Side-chain substitutions in a minibinder against TsaE

The target is the tRNA threonylcarbamoyladenosine biosynthesis protein TsaE from Elusimicrobiota.

Target sequence: MAKNKKLNTRVSNIFETSSAEQTRKIGGEFSKLLKKGDIIFLKGDLGSGKTTFTQGVVNAFGNKGFARSSSFMLVCEYSGANAADKLFHLDLYRLSQATVWDIGIEEYIYGDNISIIEWADRLVGVKPNWLVEMEYVGDNNRKITIECVK

Starting binder sequence: SMTPEERALVEEILRKVKRAAYEAAKDLFMYQGMYAAGQGDPAEVLRKIATTKEILKVLRALIALLDDVLDANDQ

Backbone model:
């Protein structure tokens, strides 16, 4: 199912995957549609495959490393094949709607950078370009919904 | 309703406001770093932090308004 379905930017795209590799592949195909300045909201519960999906995006962006979960630093930076191209992965779990603006988050989301944001409900008043929702549906199965918002 | 020319103008303004927010956020990071490092006059650095935060509040409100204007005309 997931292997040959093309993303359609005019409607929601739903993919079902049965392995981490299939989930990573969908992330890689999604990465090809991203433009400078794109904001991606990434939603999903623990075990829904968000890290695997993000790894696929980052790998296709030109970085061969693994995507890292947020630690002390809530921001992970990745460089593409062109050194000027940056992708930021933000995990806002430890911030609130009141505190998220104290860290100058506009530097990561409003420049020419691509940003993938988890826990984006902290960003009241920010409209993404893409919504990605990950769902655990049992065993190795995941459901990935990708919507172009603007 | 909005003409294509008017829409293009609003979109250009939105891009400029987003760029301004990006640049102000870089300034905020710089001033916060200066305060943490004890560089400069602490009172002046704190005033710059506060002023930059107020500028960012205005820019965020303007971005949201412009986004709403564009959405209302996306029939």
């Amino acid at each position: 199912m997931a292997k040959n379905k093309k993303l359609n930017t005019r409607v929601s795209n739903i993919f079902e995957t049965s392995s981490a590799e299939q989930t990573r592949k969908i992330g890689g195909e999604f990465s090809k549609l991203l433009k400078k300045g794109d904001i991606i909201f990434l939603k999903g519960d623990l075990g829904s495959g968000k890290t695997t999906f993000t790894q696929g995006v980052v790998n296709a962006f030109g970085n061969k490393g693994f995507a890292r979960s947020s630690s002390f630093m809530l921001v992970c930076e990745y460089s593409g094949a062109n050194a000027a191209d940056k992708l930021f992965h933000l995990d806002l779990y430890r911030l609130s709607q009141a505190t998220v603006w104290d860290i100058g988050i506009e530097e990561y989301i409003y420049g020419d950078n691509i940003s993938i944001i988890e826990w984006a409900d902290r960003l009241v008043g920010v409209k993404p370009n893409w919504l990605v929702e990950m769902e655990y549906v049992g065993d190795n199965n995941r459901k990935i919904t990708i919507e172009c918002v603007k | 309703s909005m003409t294509p020319e008017e829409r293009a103008l609003v979109e250009e303004i939105l891009r400029k406001v987003k760029r301004a927010a990006y640049e102000a956020a870089k300034d905020l990071f710089m001033y916060q770093g200066m305060y943490a490092a004890g560089q400069g006059d602490p009172a002046e650095v704190l005033r710059k932090i506060a002023t930059t935060k107020e500028i960012l509040k205005v820019l965020r409100a303007l971005i949201a308004l412009l986004d709403d204007v564009l959405d209302a005309n996306d029939q």

All structures and outcomes here are computed rather than measured, with each effect judged by comparing one predicted interface with another.

Problem: The starting design is our first reference. Its A21, on helix 1, rests against the target's E106. What does A21N do?

Solution: It is expected to hurt badly, and the reference stands. No reliable binding pose emerges, so we can only infer that asparagine needs more room than this site offers.

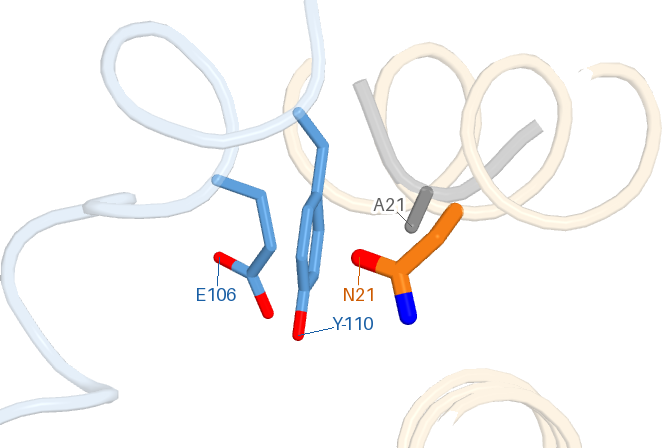
A21N beside target E106 and Y110, with the old side chain in gray, the new one in orange and target residues in blue. Dashes in these pictures mark polar contacts in a single prediction; a bond that most other predictions lack is treated as absent in the text.

Problem: Two binder residues meet the target's D102: Q32 on helix 1 hydrogen-bonds to its backbone, and K53 on helix 2 forms a salt bridge with it. What follows from Q32H with K53N?

Solution: The variant is predicted to bind more weakly, and its placement is uncertain. Neutral asparagine cannot keep the salt bridge, but this round cannot divide the blame between the substitutions.

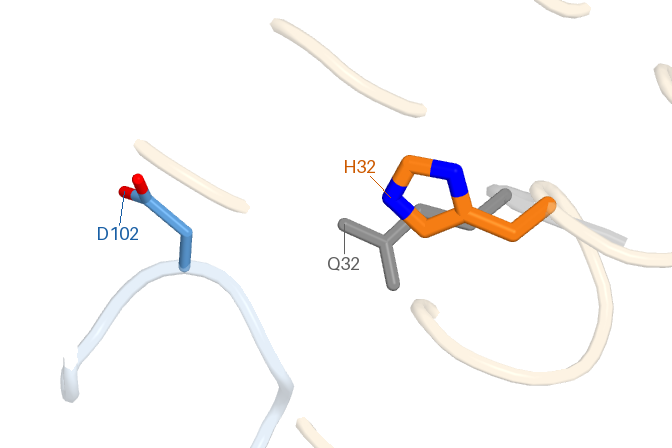
Q32H with target D102.

Problem: Suppose only Q32 changes, the binder residue bonded to the backbone of target D102. How does Q32M fare?

Solution: It is predicted to diminish binding sharply, leaving no trustworthy pose. Methionine has about the reach of glutamine but lacks its amide, which suggests that the hydrogen bond matters.

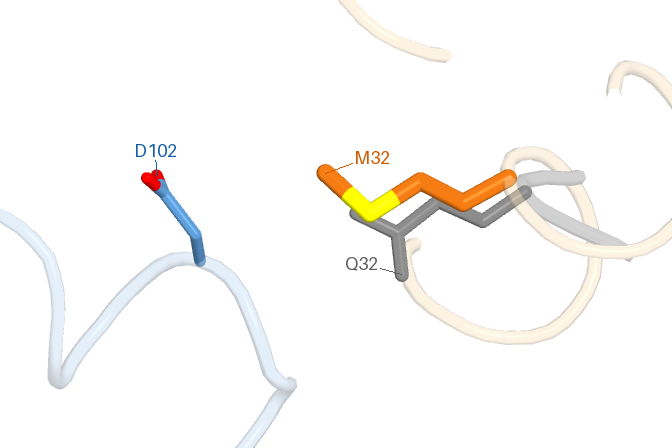
Q32M laid onto the earlier design's pose, near target D102.

Problem: Binder A21 touches target E106, while its neighbor Y22 lies against target E107, Y110 and G111. What about A21E together with Y22F?

Solution: Much weaker binding is predicted, and the new contacts cannot be read with confidence. Glutamate probably brings both bulk and a repelling charge to target E106, although the loss of the tyrosine hydroxyl may also count.

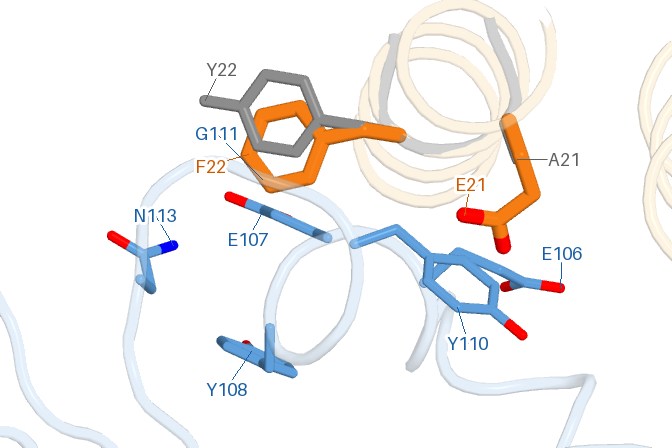
A21E and Y22F laid onto the earlier design's pose, with target E106, E107, Y108, Y110, G111 and N113.

Problem: Y22K replaces the binder's ring against target E107, Y110 and G111 with a flexible, positively charged chain. Which way does this go?

Solution: It is predicted to boost binding, and the Y22K design becomes the reference. K22 still lies against target E107 and Y110, and it hydrogen-bonds to both their backbones and to target N113. An amine seems to suit this polar site better than a ring, enough to outweigh a salt bridge lost between binder D67 and target K150.

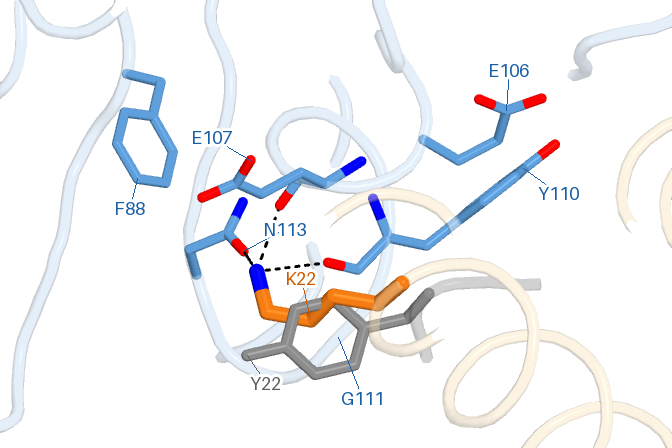
Y22K among target F88, E106, E107, Y110, G111 and N113.

Problem: The binder's K18, on helix 1, leans on target Y110, and its D68, on helix 2, forms a salt bridge with target K127. What do K18R and D68G do together?

Solution: The pair is expected to hurt. R18 keeps the tyrosine contact, but G68 has no lasting partner and binder D67 slips away from target K127, even as binder R60 gains a hydrogen bond to the backbone of target W101. The looser hold on K127 is a plausible cause, though neither substitution is tested alone.

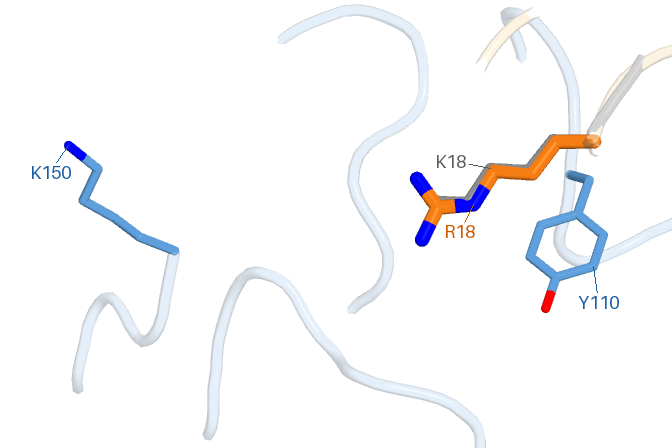
K18R with target Y110 and K150.

Problem: In the reference, D67 on helix 2 sits against target K127. What happens with the neutral amide of D67Q?

Solution: This design is predicted to bind more weakly. Q67 still touches K127, but neighboring binder D68 loses its salt bridge to that lysine. This positive patch of the target appears to prefer an acidic partner.

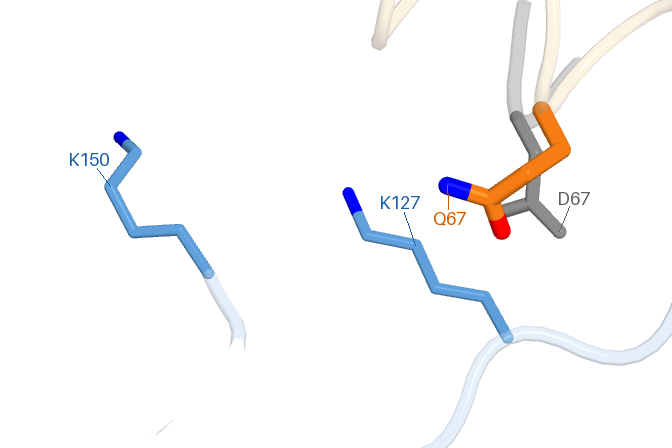
D67Q with target K127 and K150.

Problem: Binder K53 only grazes target D102 in the current reference. What should we expect from K53N alone?

Solution: A large loss of binding is predicted, with no dependable pose. So light a contact does not explain so large an effect, though lysine's attraction to the acidic target surface may act without close packing.

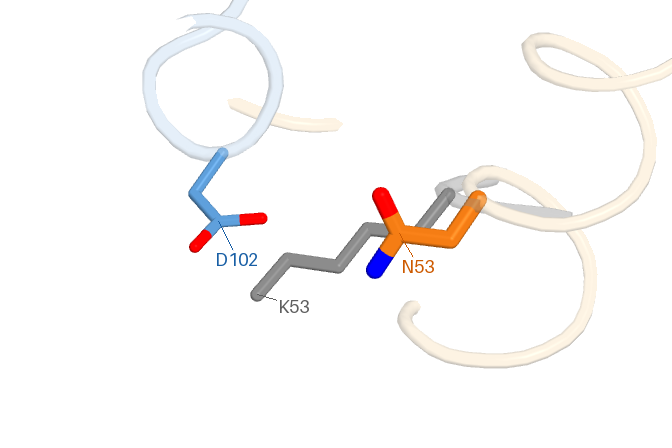
K53N with target D102.

Problem: On helix 2, binder R60 lies against target W101 and forms a salt bridge with target E106, while binder D71 touches and pairs its charge with target K127. How do R60A and D71L fare?

Solution: They are expected to hurt severely, and the binder can no longer be placed with confidence. Removing two charged partners at once is the likely reason, but their shares are unknown.

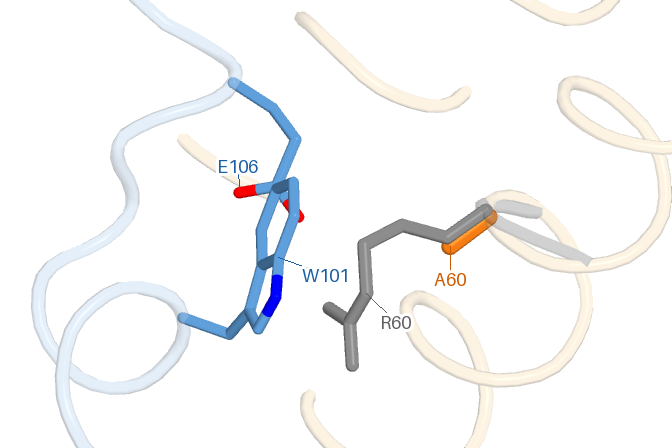
R60A laid onto the earlier design's pose, with target W101 and E106.

Problem: The binder's A25, on helix 1, nestles against target G104, E106 and E107. What comes of removing its methyl group with A25G?

Solution: The variant is predicted to bind more tightly, so A25G joins Y22K in the reference. G25 only brushes those three residues, while binder L28 now settles on target G104. Perhaps the missing methyl lets the helix sit closer to the target.

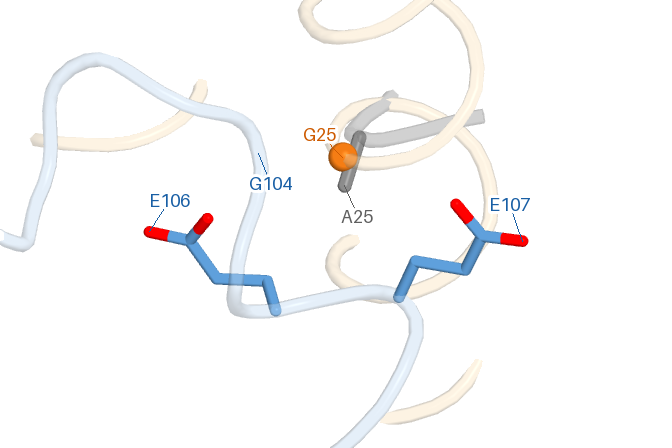
A25G facing target G104, E106 and E107.

Problem: Binder L28 now meets target G104, and binder L56, on helix 2, meets target E106. What is the effect of L28I with L56F?

Solution: Together they are predicted to diminish binding greatly, and no convincing pose remains. Both positions stay hydrophobic, so shape is the likelier issue: either isoleucine's branch near the backbone or phenylalanine's ring could spoil the fit.

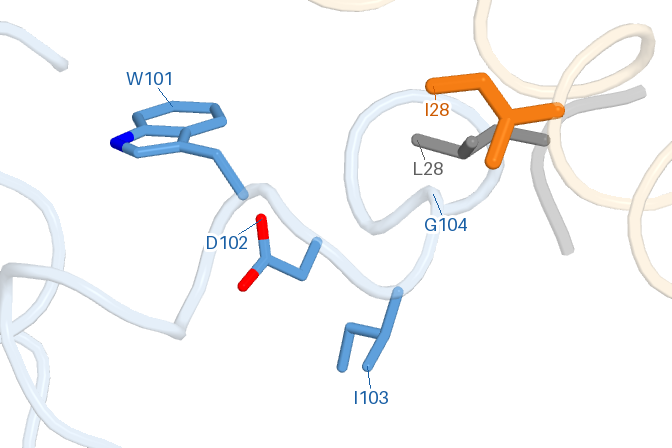
L28I near target W101, D102, I103 and G104.

Problem: Binder G25 makes only faint contact with target G104, E106 and E107. What if G25Y puts an aromatic ring there?

Solution: That is expected to hurt a great deal. There is no reliable pose to inspect, but the order of glycine, then alanine, with tyrosine far behind suggests that the target leaves almost no space here.

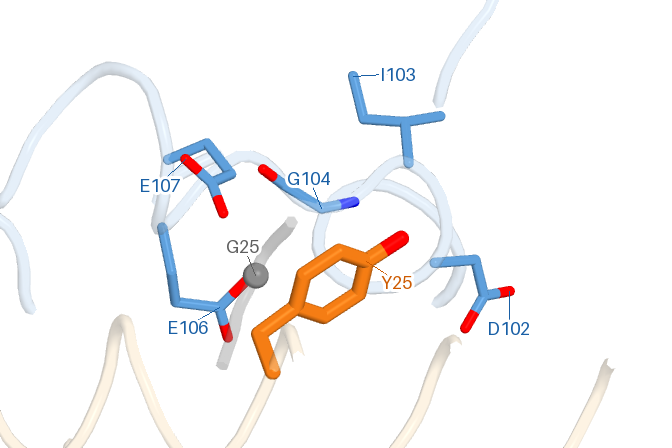
G25Y with target D102, I103, G104, E106 and E107.

Problem: In this reference, binder D67 touches target K127 and again forms a salt bridge with target K150, while binder D68 pairs with K127. What do D67Q and D68Q bring?

Solution: Weaker binding is predicted. Neither glutamine keeps a steady hold on the target, which fits the earlier D67Q round and suggests that charge is what draws this stretch toward the two lysines.

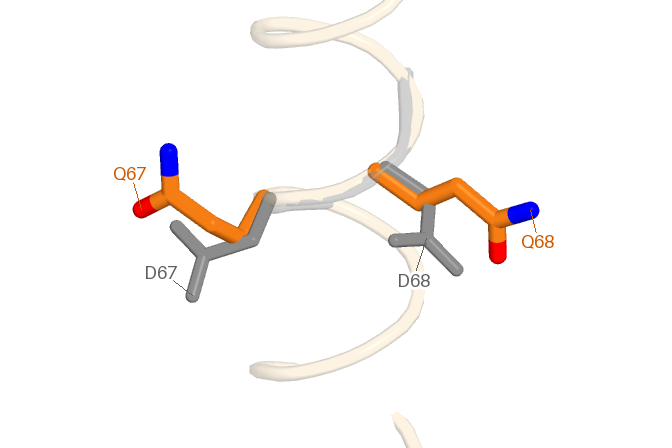
D67Q and D68Q, with the old binder laid onto the new pose and no target residue near enough to be drawn.

Problem: Binder Q32 still hydrogen-bonds to the backbone of target D102. How does Q32H do on its own?

Solution: It is predicted to diminish binding. Yet H32 keeps the backbone bond and adds a contact with target F72, so the contacts do not explain the result.

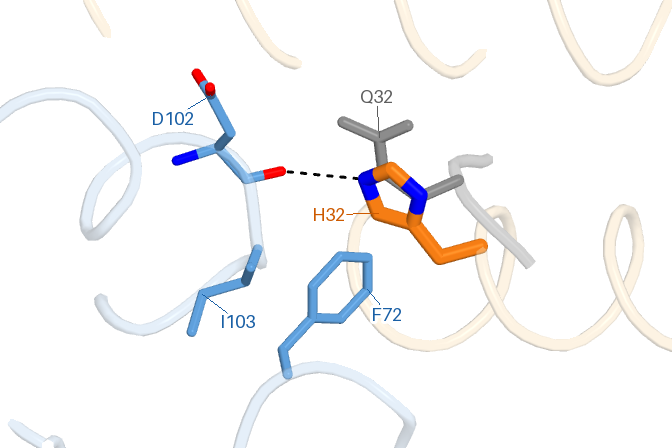
Q32H with target F72, D102 and I103.

Problem: Binder A21 now just skims target E106 and Y110. What does a positive charge do there, with A21K?

Solution: The design is predicted to bind far more weakly and has no well-defined pose. Neutral, acidic and basic replacements have all fared poorly here, the acidic one alongside Y22F, so size probably matters more than charge.

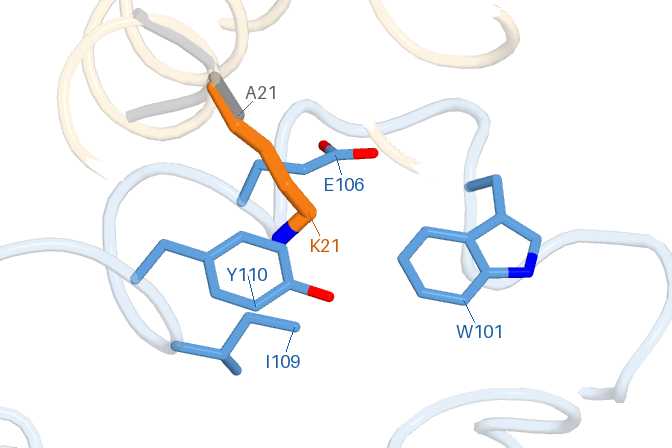
A21K laid onto the earlier design's pose, with target W101, E106, I109 and Y110.

Problem: On helix 1, binder A24 has no regular contact with the target, and binder F29 lightly touches target I103, G104 and E107. Where do A24G and F29I lead?

Solution: The pair is expected to help, and both enter the reference. G24 remains out of contact, whereas I29 fits against target G104, E107 and Y108, and binder D71 gains packing against target K127. Isoleucine may match this surface better than a flat ring, but the credit cannot be assigned to either substitution alone.

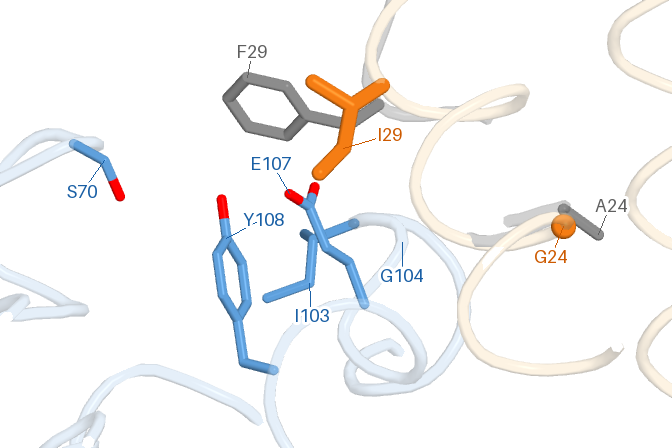
A24G and F29I with target S70, I103, G104, E107 and Y108.

Problem: Binder K18 rests on target Y110, close to the like charge of target K150. Binder K22 touches target E107 and Y110 and hydrogen-bonds to the E107 backbone and target N113. What about K18E with K22R?

Solution: This combination is expected to hurt. Both new residues keep their packing partners and the like-charge pairing disappears, but R22 makes neither hydrogen bond. That loss may outweigh any relief at position 18, though the two effects are not separated.

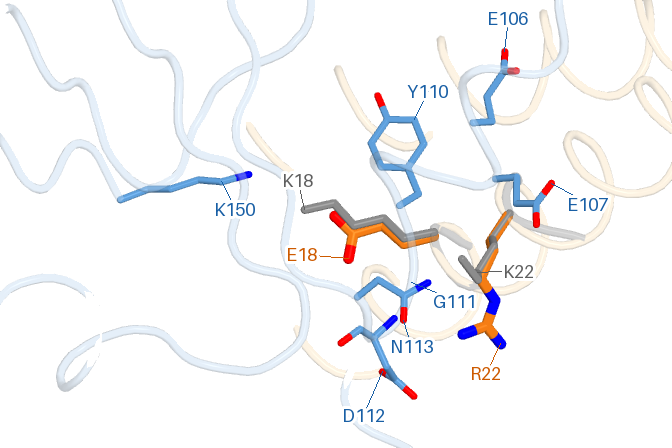
K18E and K22R with target E106, E107, Y110, G111, D112, N113 and K150.

Problem: Binder L28 sits on target G104, and binder Q32 bonds to the backbone of target D102. What results from L28Y with Q32S?

Solution: The variant is predicted to bind more weakly, and the reference is kept. Y28 takes over the backbone bond and lies along target D102, I103 and G104, while S32 falls out of contact. Serine is probably too short, and tyrosine's added contacts apparently do not compensate, though either change could be responsible.

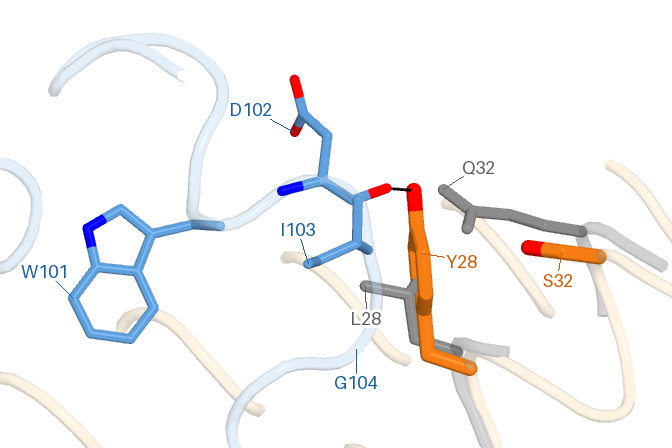
L28Y and Q32S with target W101, D102, I103 and G104.

The best design overall carries Y22K, A24G, A25G and F29I. It is predicted to bind much more tightly than the starting design, and its interface is modelled with confidence.

Final binder sequence: SMTPEERALVEEILRKVKRAAKEGGKDLIMYQGMYAAGQGDPAEVLRKIATTKEILKVLRALIALLDDVLDANDQ

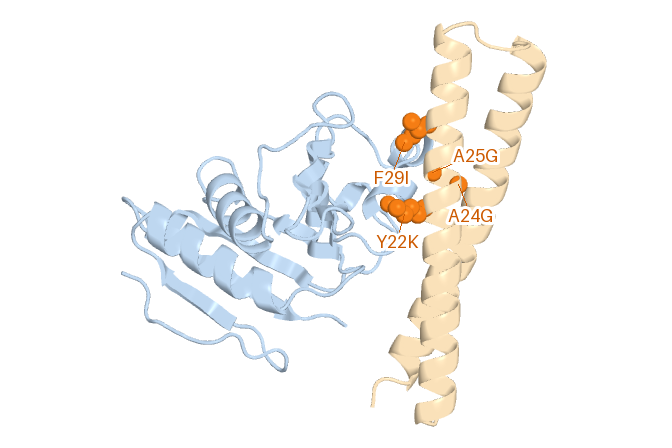
The whole final complex, with the target in pale blue, the binder in pale orange and the side chains that differ from the start as orange spheres.

What does this target want from a binder? On helix 1, the predictions favor very small residues facing the target around G104, E106 and E107, namely alanine at binder position 21 and glycine at 25. They favor lysine at 22, bonding to the target's E107 backbone and N113, and glutamine at 32, bonding to its D102 backbone. Between these, the binder's aliphatic L28 and I29 cover target G104, with I29 supported only in combination with G24. In the final model, binder K18 also rests on target Y110, binder K26 on target E107, and binder R19 pairs with target D112.

On helix 2, the predictions favor complementary charges: binder K53 and R60 opposite target D102 and E106, and aspartates at binder positions 67, 68 and 71 near target K127 and K150. Binder L56 and I63 add packing against target E106 and Y110, respectively. The predictions argue against larger side chains at binder positions 21 and 25, against replacing Q32, and against neutralizing the charges on helix 2, although the evidence for R60, D68 and D71 comes only from paired substitutions.